# Nanobody design against an archaeal Archease domain-containing protein

Target, an Archease domain-containing protein from Archaea: MTYRHLEHMTDAFIEVTGQTLEEAFETAGTAVVDTIFDIKSVEKKTVKKIEIKTRDLNNLLYSWLEEIIILTITDGFVGASFEVSIDKSQEYVLHATIHGEEIDFQKHHFKLEIKAPTFHLMEIKQEKPIVMRFLLDL

Starting binder, a nanobody (VHH): EVQLVESGGGVVQPGGSLRLSCAASGFTLSSHWMYWYRQAAGIERELIATIMIGGRKWYVDSVKGRFTISRDNSENTMYLQMNSLRAEDTGLYYCARPVSGGKGALYWGQGTLVTVSS

Folding the sequences together gives this model.
């Protein structure tokens, strides 16, 4: 699974691929953190667990991205790795375990701040491989 | 227009205290991570303190326990309380904030000079 930045003048436009929806969401989490900090510098000292329920997949991705951004920007927790499971019955239910640590702006090599995810240009193609594209408002 | 104006610098003896202010205009201070940097002669600017949107604070080790970052949202002003000052704290002190869409660029104030000397 991989991710890359697509060209955009003012915001971070990111494409991720995965063999499963869960892998794509895990990669999206990595991409968000790596946009803000050098994710390779983040140690796995503590754990955060997250549950998200939404009616549709776009809202699930938005809420996932938002939760990671809030953990980082508001709570001062930066993730190193992401373990995601997604169940779909009447609604999507995402459970995640995020391994990471408290932000250290020097250790983690701060790059830039993300304000929020957006629905603009958001795209989820559930093909082989799964491809997701999303825009982060900088 | 985003503007940041530092004040409160001056000459102080070792062990003394100063309180720096950063008056912000053109944006809501509490909606951004805000930074204090300092620059000693011949050295690149050093990030020394951060206050995050949620109010969590971070300090570089050399100032931890001596400096306190804070903000007053009603006055749209950030502060740096500097206690137990040392000669190595001498330098220009800047407040800063990220440029929206700037991909890591920062808005800077003009700086306020702190001199710690006997």
């Amino acid at each position: 699974m991989t991710y890359r930045h697509l060209e955009h003048m003012t915001d971070a436009f990111i494409e991720v691929t995965g063999q499963t929806l869960e892998e794509a969401f895990e990669t999206a989490g990595t991409a968000v953190v790596d946009t803000i900090f050098d994710i390779k510098s983040v140690e796995k000292k503590t754990v955060k667990k997250i549950e998200i329920k939404t009616r549709d997949l776009n809202n699930l991705l938005y809420s996932w991205l938002e939760e990671i951004i809030i953990l980082t920007i508001t709570d001062g927790f930066v993730g190193a790795s992401f373990e995601v499971s997604i169940d779909k019955s009447q609604e999507y239910v995402l459970h995640a375990t995020i391994h990471g640590e408290e932000i250290d702006f020097q250790k983690h090599h701060f790059k830039l701040e993300i304000k929020a995810p957006t629905f603009h240009l958001m795209e989820i193609k559930q093909e082989k491989p799964i491809v997701m594209r999303f825009l982060l408002d900088l | 227009e985003v503007q940041l104006v530092e004040s409160g610098g001056g000459v102080v003896q070792p062990g003394g205290s100063l309180r720096l202010s950063c008056a912000a205009s053109g944006f809501t201070l509490s909606s951004h991570w805000m930074y204090w940097y300092r620059q000693a002669a011949g050295i690149e600017r050093e990030l020394i303190a951060t206050i995050m949107i949620g109010g969590r604070k971070w300090y570089v080790d050399s100032v931890k326990g001596r400096f306190t970052i804070s903000r007053d949202n009603s006055e749209n002003t950030m502060y740096l309380q500097m206690n137990s000052l040392r000669a190595e704290d001498t330098g220009l002190y800047y407040c800063a904030r990220p440029v929206s869409g700037g991909k890591g660029a920062l808005y800077w104030g003009q700086g306020t000079l702190v001199t710690v000397s006997s």

The site combined hydrophobic target residues, including Ile73 in a helix and Ile103, Phe105 and Phe110 in loops, with acidic ones such as Glu102, Asp104 and Glu113. The starting nanobody reached it with all three binding loops, CDR1, CDR2 and CDR3. Numbering is sequential along each chain and follows no antibody scheme.

All structures and binding outcomes here are computed predictions, not measurements. Each step was compared with the baseline, the best design up to that point.

## 1. W33F and R56K

Together, W33F in CDR1 and R56K in CDR2 were predicted to improve binding greatly, and both entered the baseline. The smaller Phe33 kept the packing on target Ile73, Phe105 and Phe110, gave up tryptophan's hydrogen bond to the Ile73 backbone, and bonded through its own backbone to target Glu113. Lys56 preserved arginine's salt bridge to target Glu102.

Binder His32 also gained a hydrogen bond to target Glu113, and binder Met52 reached target Ile73. A smaller ring may have let these neighbors settle, though neither replacement was tested alone.

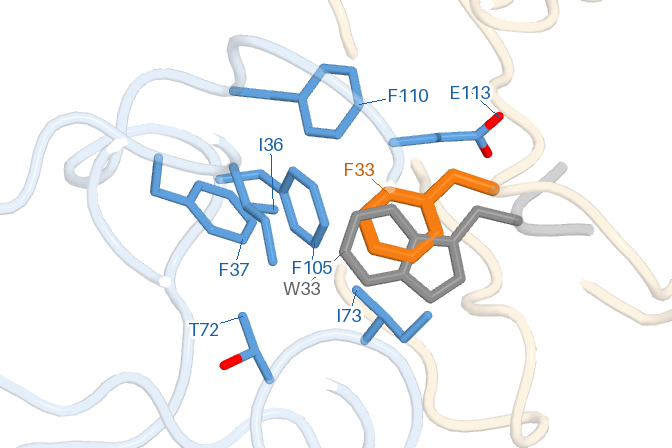
W33F, with the old side chain in gray, the new one in orange and target residues including Ile73, Phe105, Phe110 and Glu113 in blue. These views use one predicted model apiece and draw its polar contacts as dashes; the text counts only contacts that most of the models share.

## 2. F33W and M52L

The design with F33W and M52L was predicted to bind far worse and was dropped. Met52 in CDR2 had spanned target Ile73, Gly76, Ile103 and Phe105, whereas the shorter, branched leucine reached only Phe105. Trp33 added packing, but binder His32 lost target Glu113. Either change could have contributed.

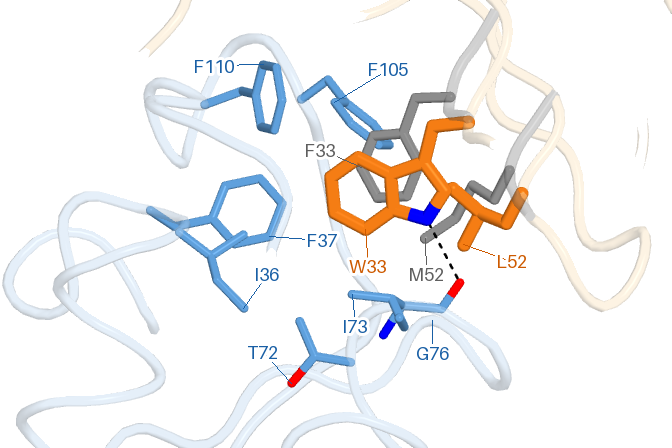
F33W and M52L beside target Phe37, Ile73, Gly76, Phe105 and Phe110.

## 3. P98L and G104E

The CDR3 replacements P98L and G104E were computed to be strongly unfavorable, so the baseline stood. Leu98 kept proline's packing on target Phe110 and Glu113 and added Leu112, but binder Glu104 lost glycine's backbone hydrogen bond to target Lys111. Proline restricts a backbone and glycine permits unusual turns, so replacing them may have reshaped the loop.

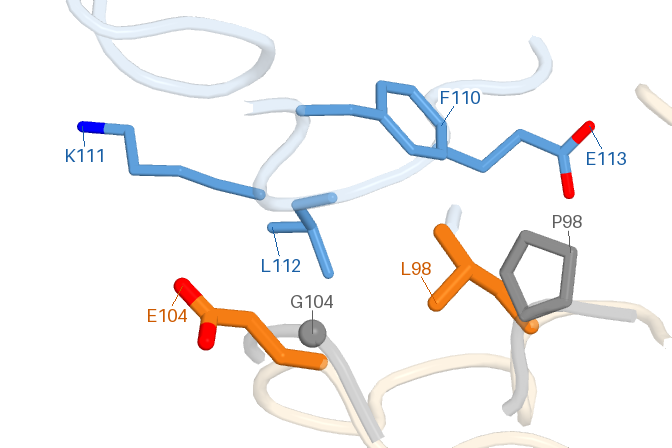
P98L and G104E with target Phe110, Lys111, Leu112 and Glu113.

## 4. T50Q and G101M

T50Q with G101M was expected to hurt binding severely and was not kept. Thr50 in CDR2 had rested against target Phe105, while Gly101 in CDR3 had only grazed target Leu112 and Leu138. The new complex could not be modeled reliably, leaving the cause unknown.

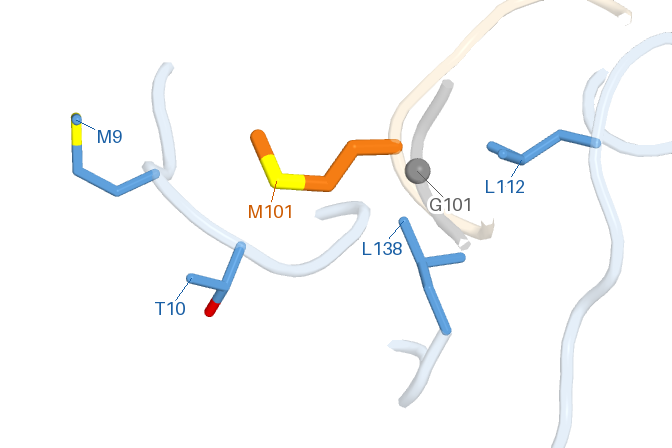
G101M near target Met9, Thr10, Leu112 and Leu138.

## 5. G54N and P98Y

G54N and P98Y were predicted to impair binding sharply, and neither was retained. Gly54 in CDR2 had lain at the edge of target Ile73 and Thr74, and binder Pro98 against target Phe110 and Glu113. The variant's placement was too uncertain to show what the larger side chains did.

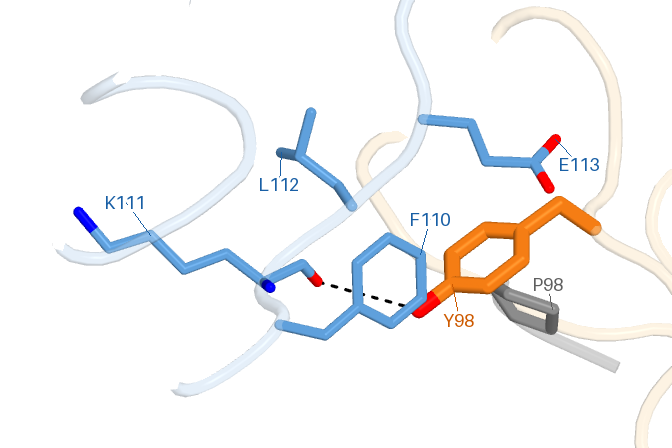
P98Y beside target Phe110, Lys111, Leu112 and Glu113.

## 6. W58Q and G101H

Combining W58Q with G101H was expected to reduce affinity greatly, and the baseline stayed. Trp58 in CDR2 had covered target Asp104, Phe105 and Gln106 and hydrogen-bonded to Asp104. Glutamine bonded instead to the target backbone at Ile103 and Phe105, while binder His101 reached target Thr10 and Leu138. These gains apparently could not replace a broad aromatic surface.

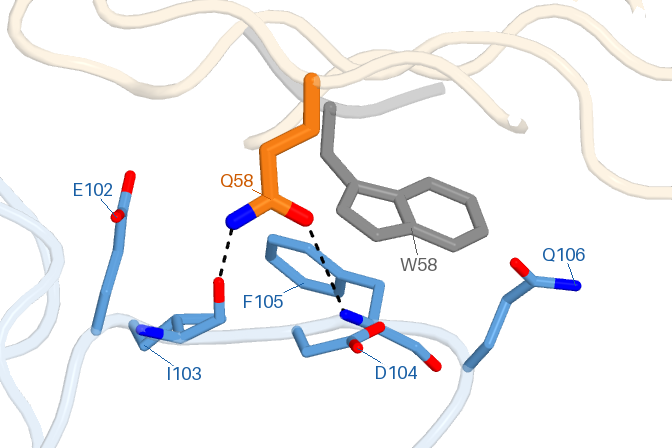
W58Q along the target stretch from Glu102 to Gln106.

## 7. F33W and L106G

With F33W and L106G, the nanobody was predicted to bind worse, so both were discarded. Trp33 touched more of the target than phenylalanine had, yet binder His32 lost target Glu113 and binder Met52 lost target Ile73. CDR3 position 106 made no consistent target contact before or after. That casts suspicion on tryptophan, although glycine could have loosened CDR3.

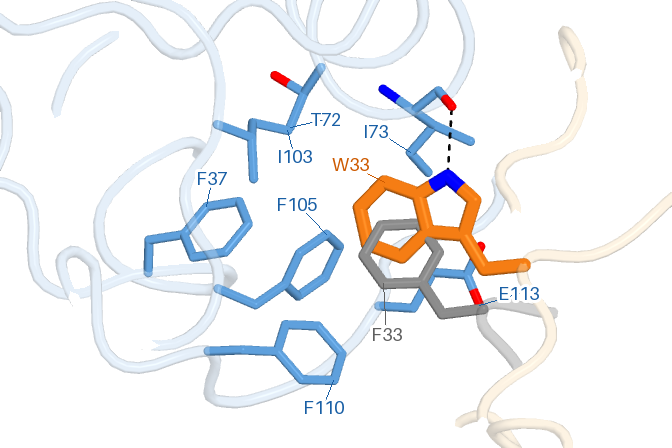
F33W among target Phe37, Ile73, Ile103, Phe105, Phe110 and Glu113.

## 8. M52L and P98V

The pair M52L and P98V was computed to be highly unfavorable and was set aside. Binder Leu52 again reached only target Phe105, and binder Val98 kept target Glu113 but lost Phe110. The parallel with step 2 suggests that methionine's reach mattered, though leucine was never tried alone.

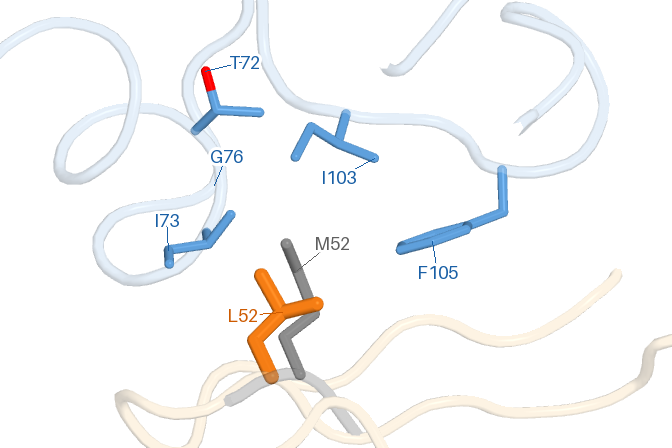
M52L with target Ile73, Gly76, Ile103 and Phe105.

## 9. M52F and W58Y

M52F and W58Y were predicted to impair binding greatly, leaving the baseline unchanged. Both replaced CDR2 side chains that had leaned on target Phe105. No dependable arrangement of the complex emerged, so contacts could not explain the result.

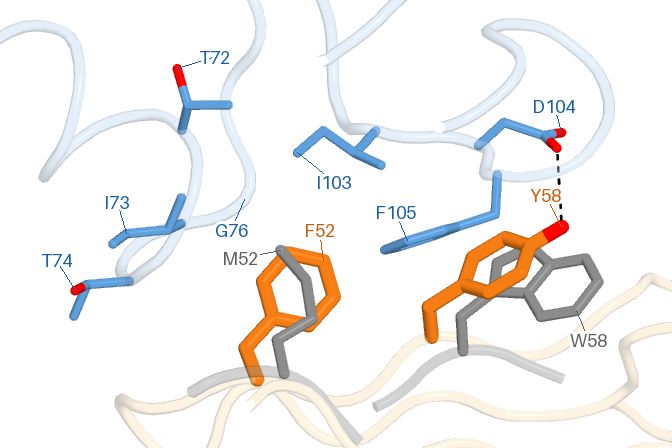
M52F and W58Y near target Ile73, Gly76, Ile103, Asp104 and Phe105.

## 10. K56Y and G104W

K56Y and G104W were computed to be roughly neutral and were not adopted. Binder Tyr56 exchanged the salt bridge to target Glu102 for a hydrogen bond and lay against target Thr74, Asp75 and Gly76. Binder Trp104 lost the backbone bond to target Lys111 and merely brushed Phe110. New packing may have offset the lost polar interactions.

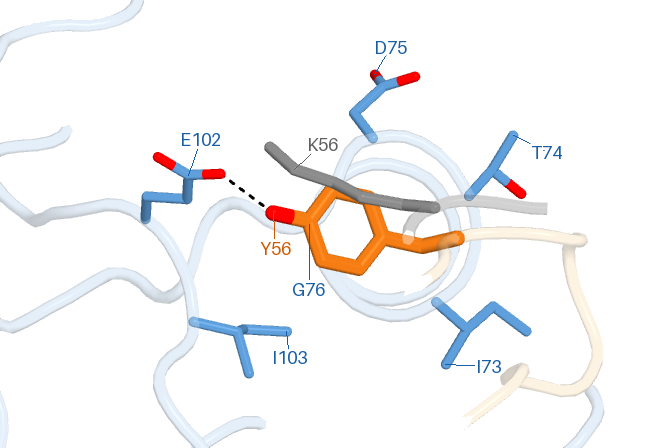
K56Y beside target Thr74, Asp75, Gly76 and Glu102.

## 11. G102L and K103E

In CDR3, G102L and K103E were expected to enhance affinity, and both joined the baseline. Binder Lys103 had scarcely met target Lys111 and Leu112, whereas glutamate packed against both. Reversing the charge plausibly relieved repulsion from Lys111, although no salt bridge appeared. Binder Leu102, like the glycine before it, only skimmed target Leu112. Binder Gly104 lost its backbone bond to target Lys111, suggesting that this bond was dispensable.

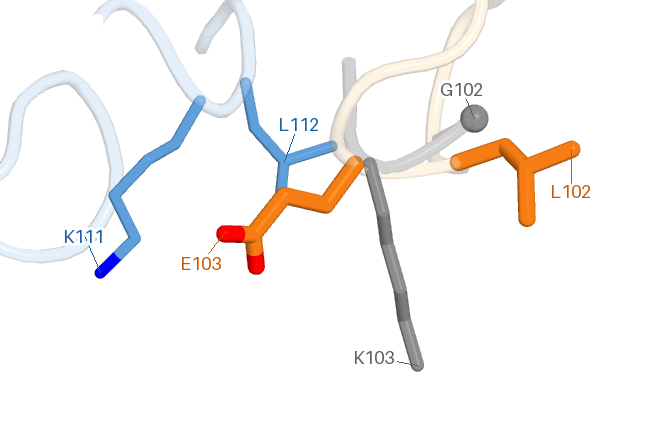
G102L and K103E with target Lys111 and Leu112.

## 12. F33W and K56R

F33W and K56R, which restored the starting residues, were expected to reduce affinity and were rejected. Binder Arg56 held the salt bridge to target Glu102 but lost lysine's hydrogen bond to the target Asp75 backbone. Trp33 again packed more widely, while binder Met52 again lost target Ile73, consistent with the larger ring crowding its neighbor.

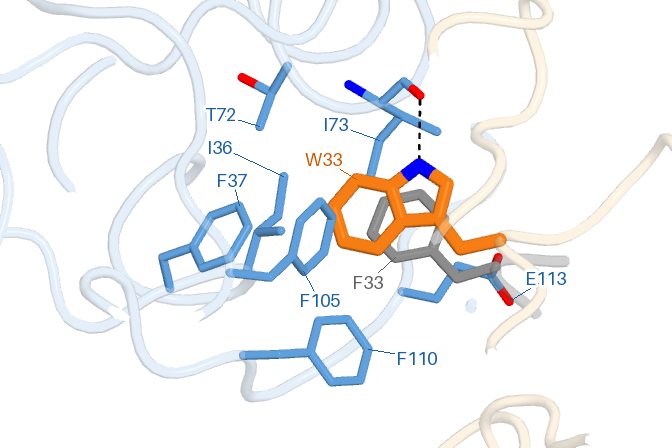
F33W among target Ile36, Phe37, Ile73, Phe105 and Phe110.

## 13. S31N and Y35M

Predicted binding was essentially unchanged by S31N and Y35M in CDR1, so the baseline remained. Asn31, like serine, hardly touched target Glu113. Met35 packed against target Phe110, which tyrosine had only brushed, but the added contact brought no evident net benefit.

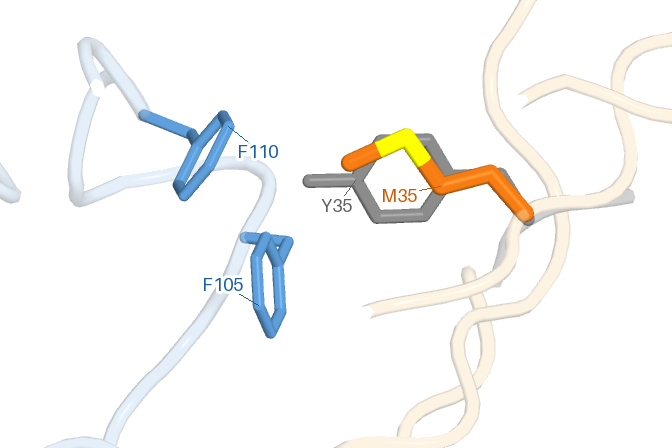
Y35M beside target Phe105 and Phe110.

## 14. K56Q and E103Q

The replacements K56Q and E103Q were computed to be unfavorable and were not carried forward. Binder Gln56 lost both the salt bridge to target Glu102 and the bond to the target Asp75 backbone. Binder Gln103 still packed against target Lys111 and Leu112, but without a negative charge. Weaker charge complementarity at either position could explain the result.

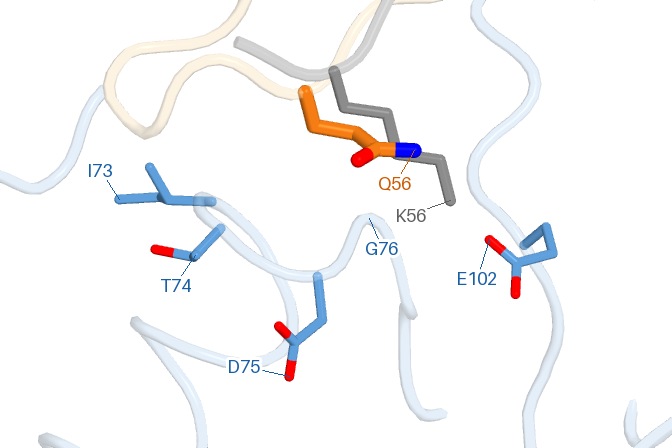
K56Q near target Thr74, Asp75 and Glu102.

## 15. W58I and L102Y

The variant carrying W58I and L102Y was predicted to bind much worse and was dropped. Binder Ile58 packed against target Ile103 and Phe105 but lost Asp104 and Gln106, and binder Met52 lost target Phe105. Binder Tyr102 remained at the fringe of target Leu112, making the loss of tryptophan the likelier cause.

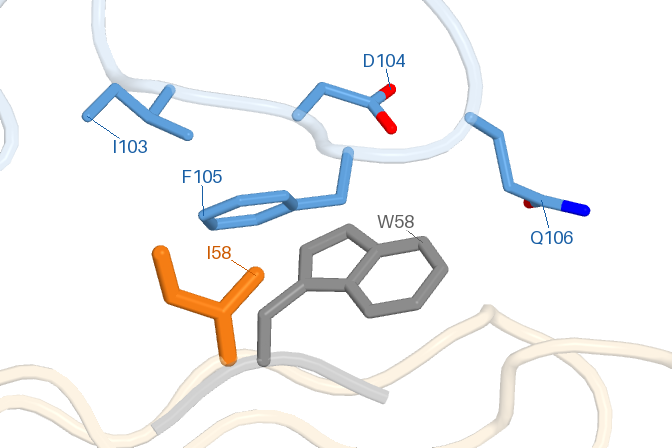
W58I with target Ile103, Asp104, Phe105 and Gln106.

## The resulting design and what the target wants

The best design came from step 11 and carried W33F, R56K, G102L and K103E. It was predicted to bind far better than the start, and its interface was modeled with confidence.

Final sequence: EVQLVESGGGVVQPGGSLRLSCAASGFTLSSHFMYWYRQAAGIERELIATIMIGGKKWYVDSVKGRFTISRDNSENTMYLQMNSLRAEDTGLYYCARPVSGLEGALYWGQGTLVTVSS

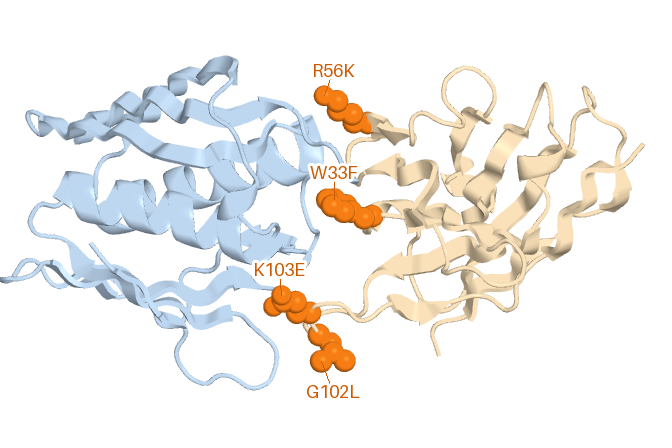
The whole final complex, with the target in pale blue, the binder in pale orange and the side chains changed from the start as orange spheres.

Because replacements came in pairs, preferences at single positions remain inferences. The predictions favor a hydrophobic center on target Ile73, Phe105 and Phe110, built from a modest aromatic ring at binder position 33, a long, flexible methionine at 52 and a broad tryptophan at 58 that also bonds to target Asp104. Binder Leu47, Thr50, Ile53, Val60 and Pro98 supply the surrounding packing.

At the edges, the predictions favor polar partners: binder His32 for target Glu113, an acidic residue at binder 103 near target Lys111, and a side chain at binder 56 that engages both target Asp75 and Glu102, as lysine did and tyrosine also managed.

They argue against tryptophan at binder 33, leucine or phenylalanine at 52, smaller residues at 58, and replacing Pro98. Extra contacts from a single side chain were a poor guide to predicted affinity, and the favored residues were generally those that left their neighbors' contacts intact.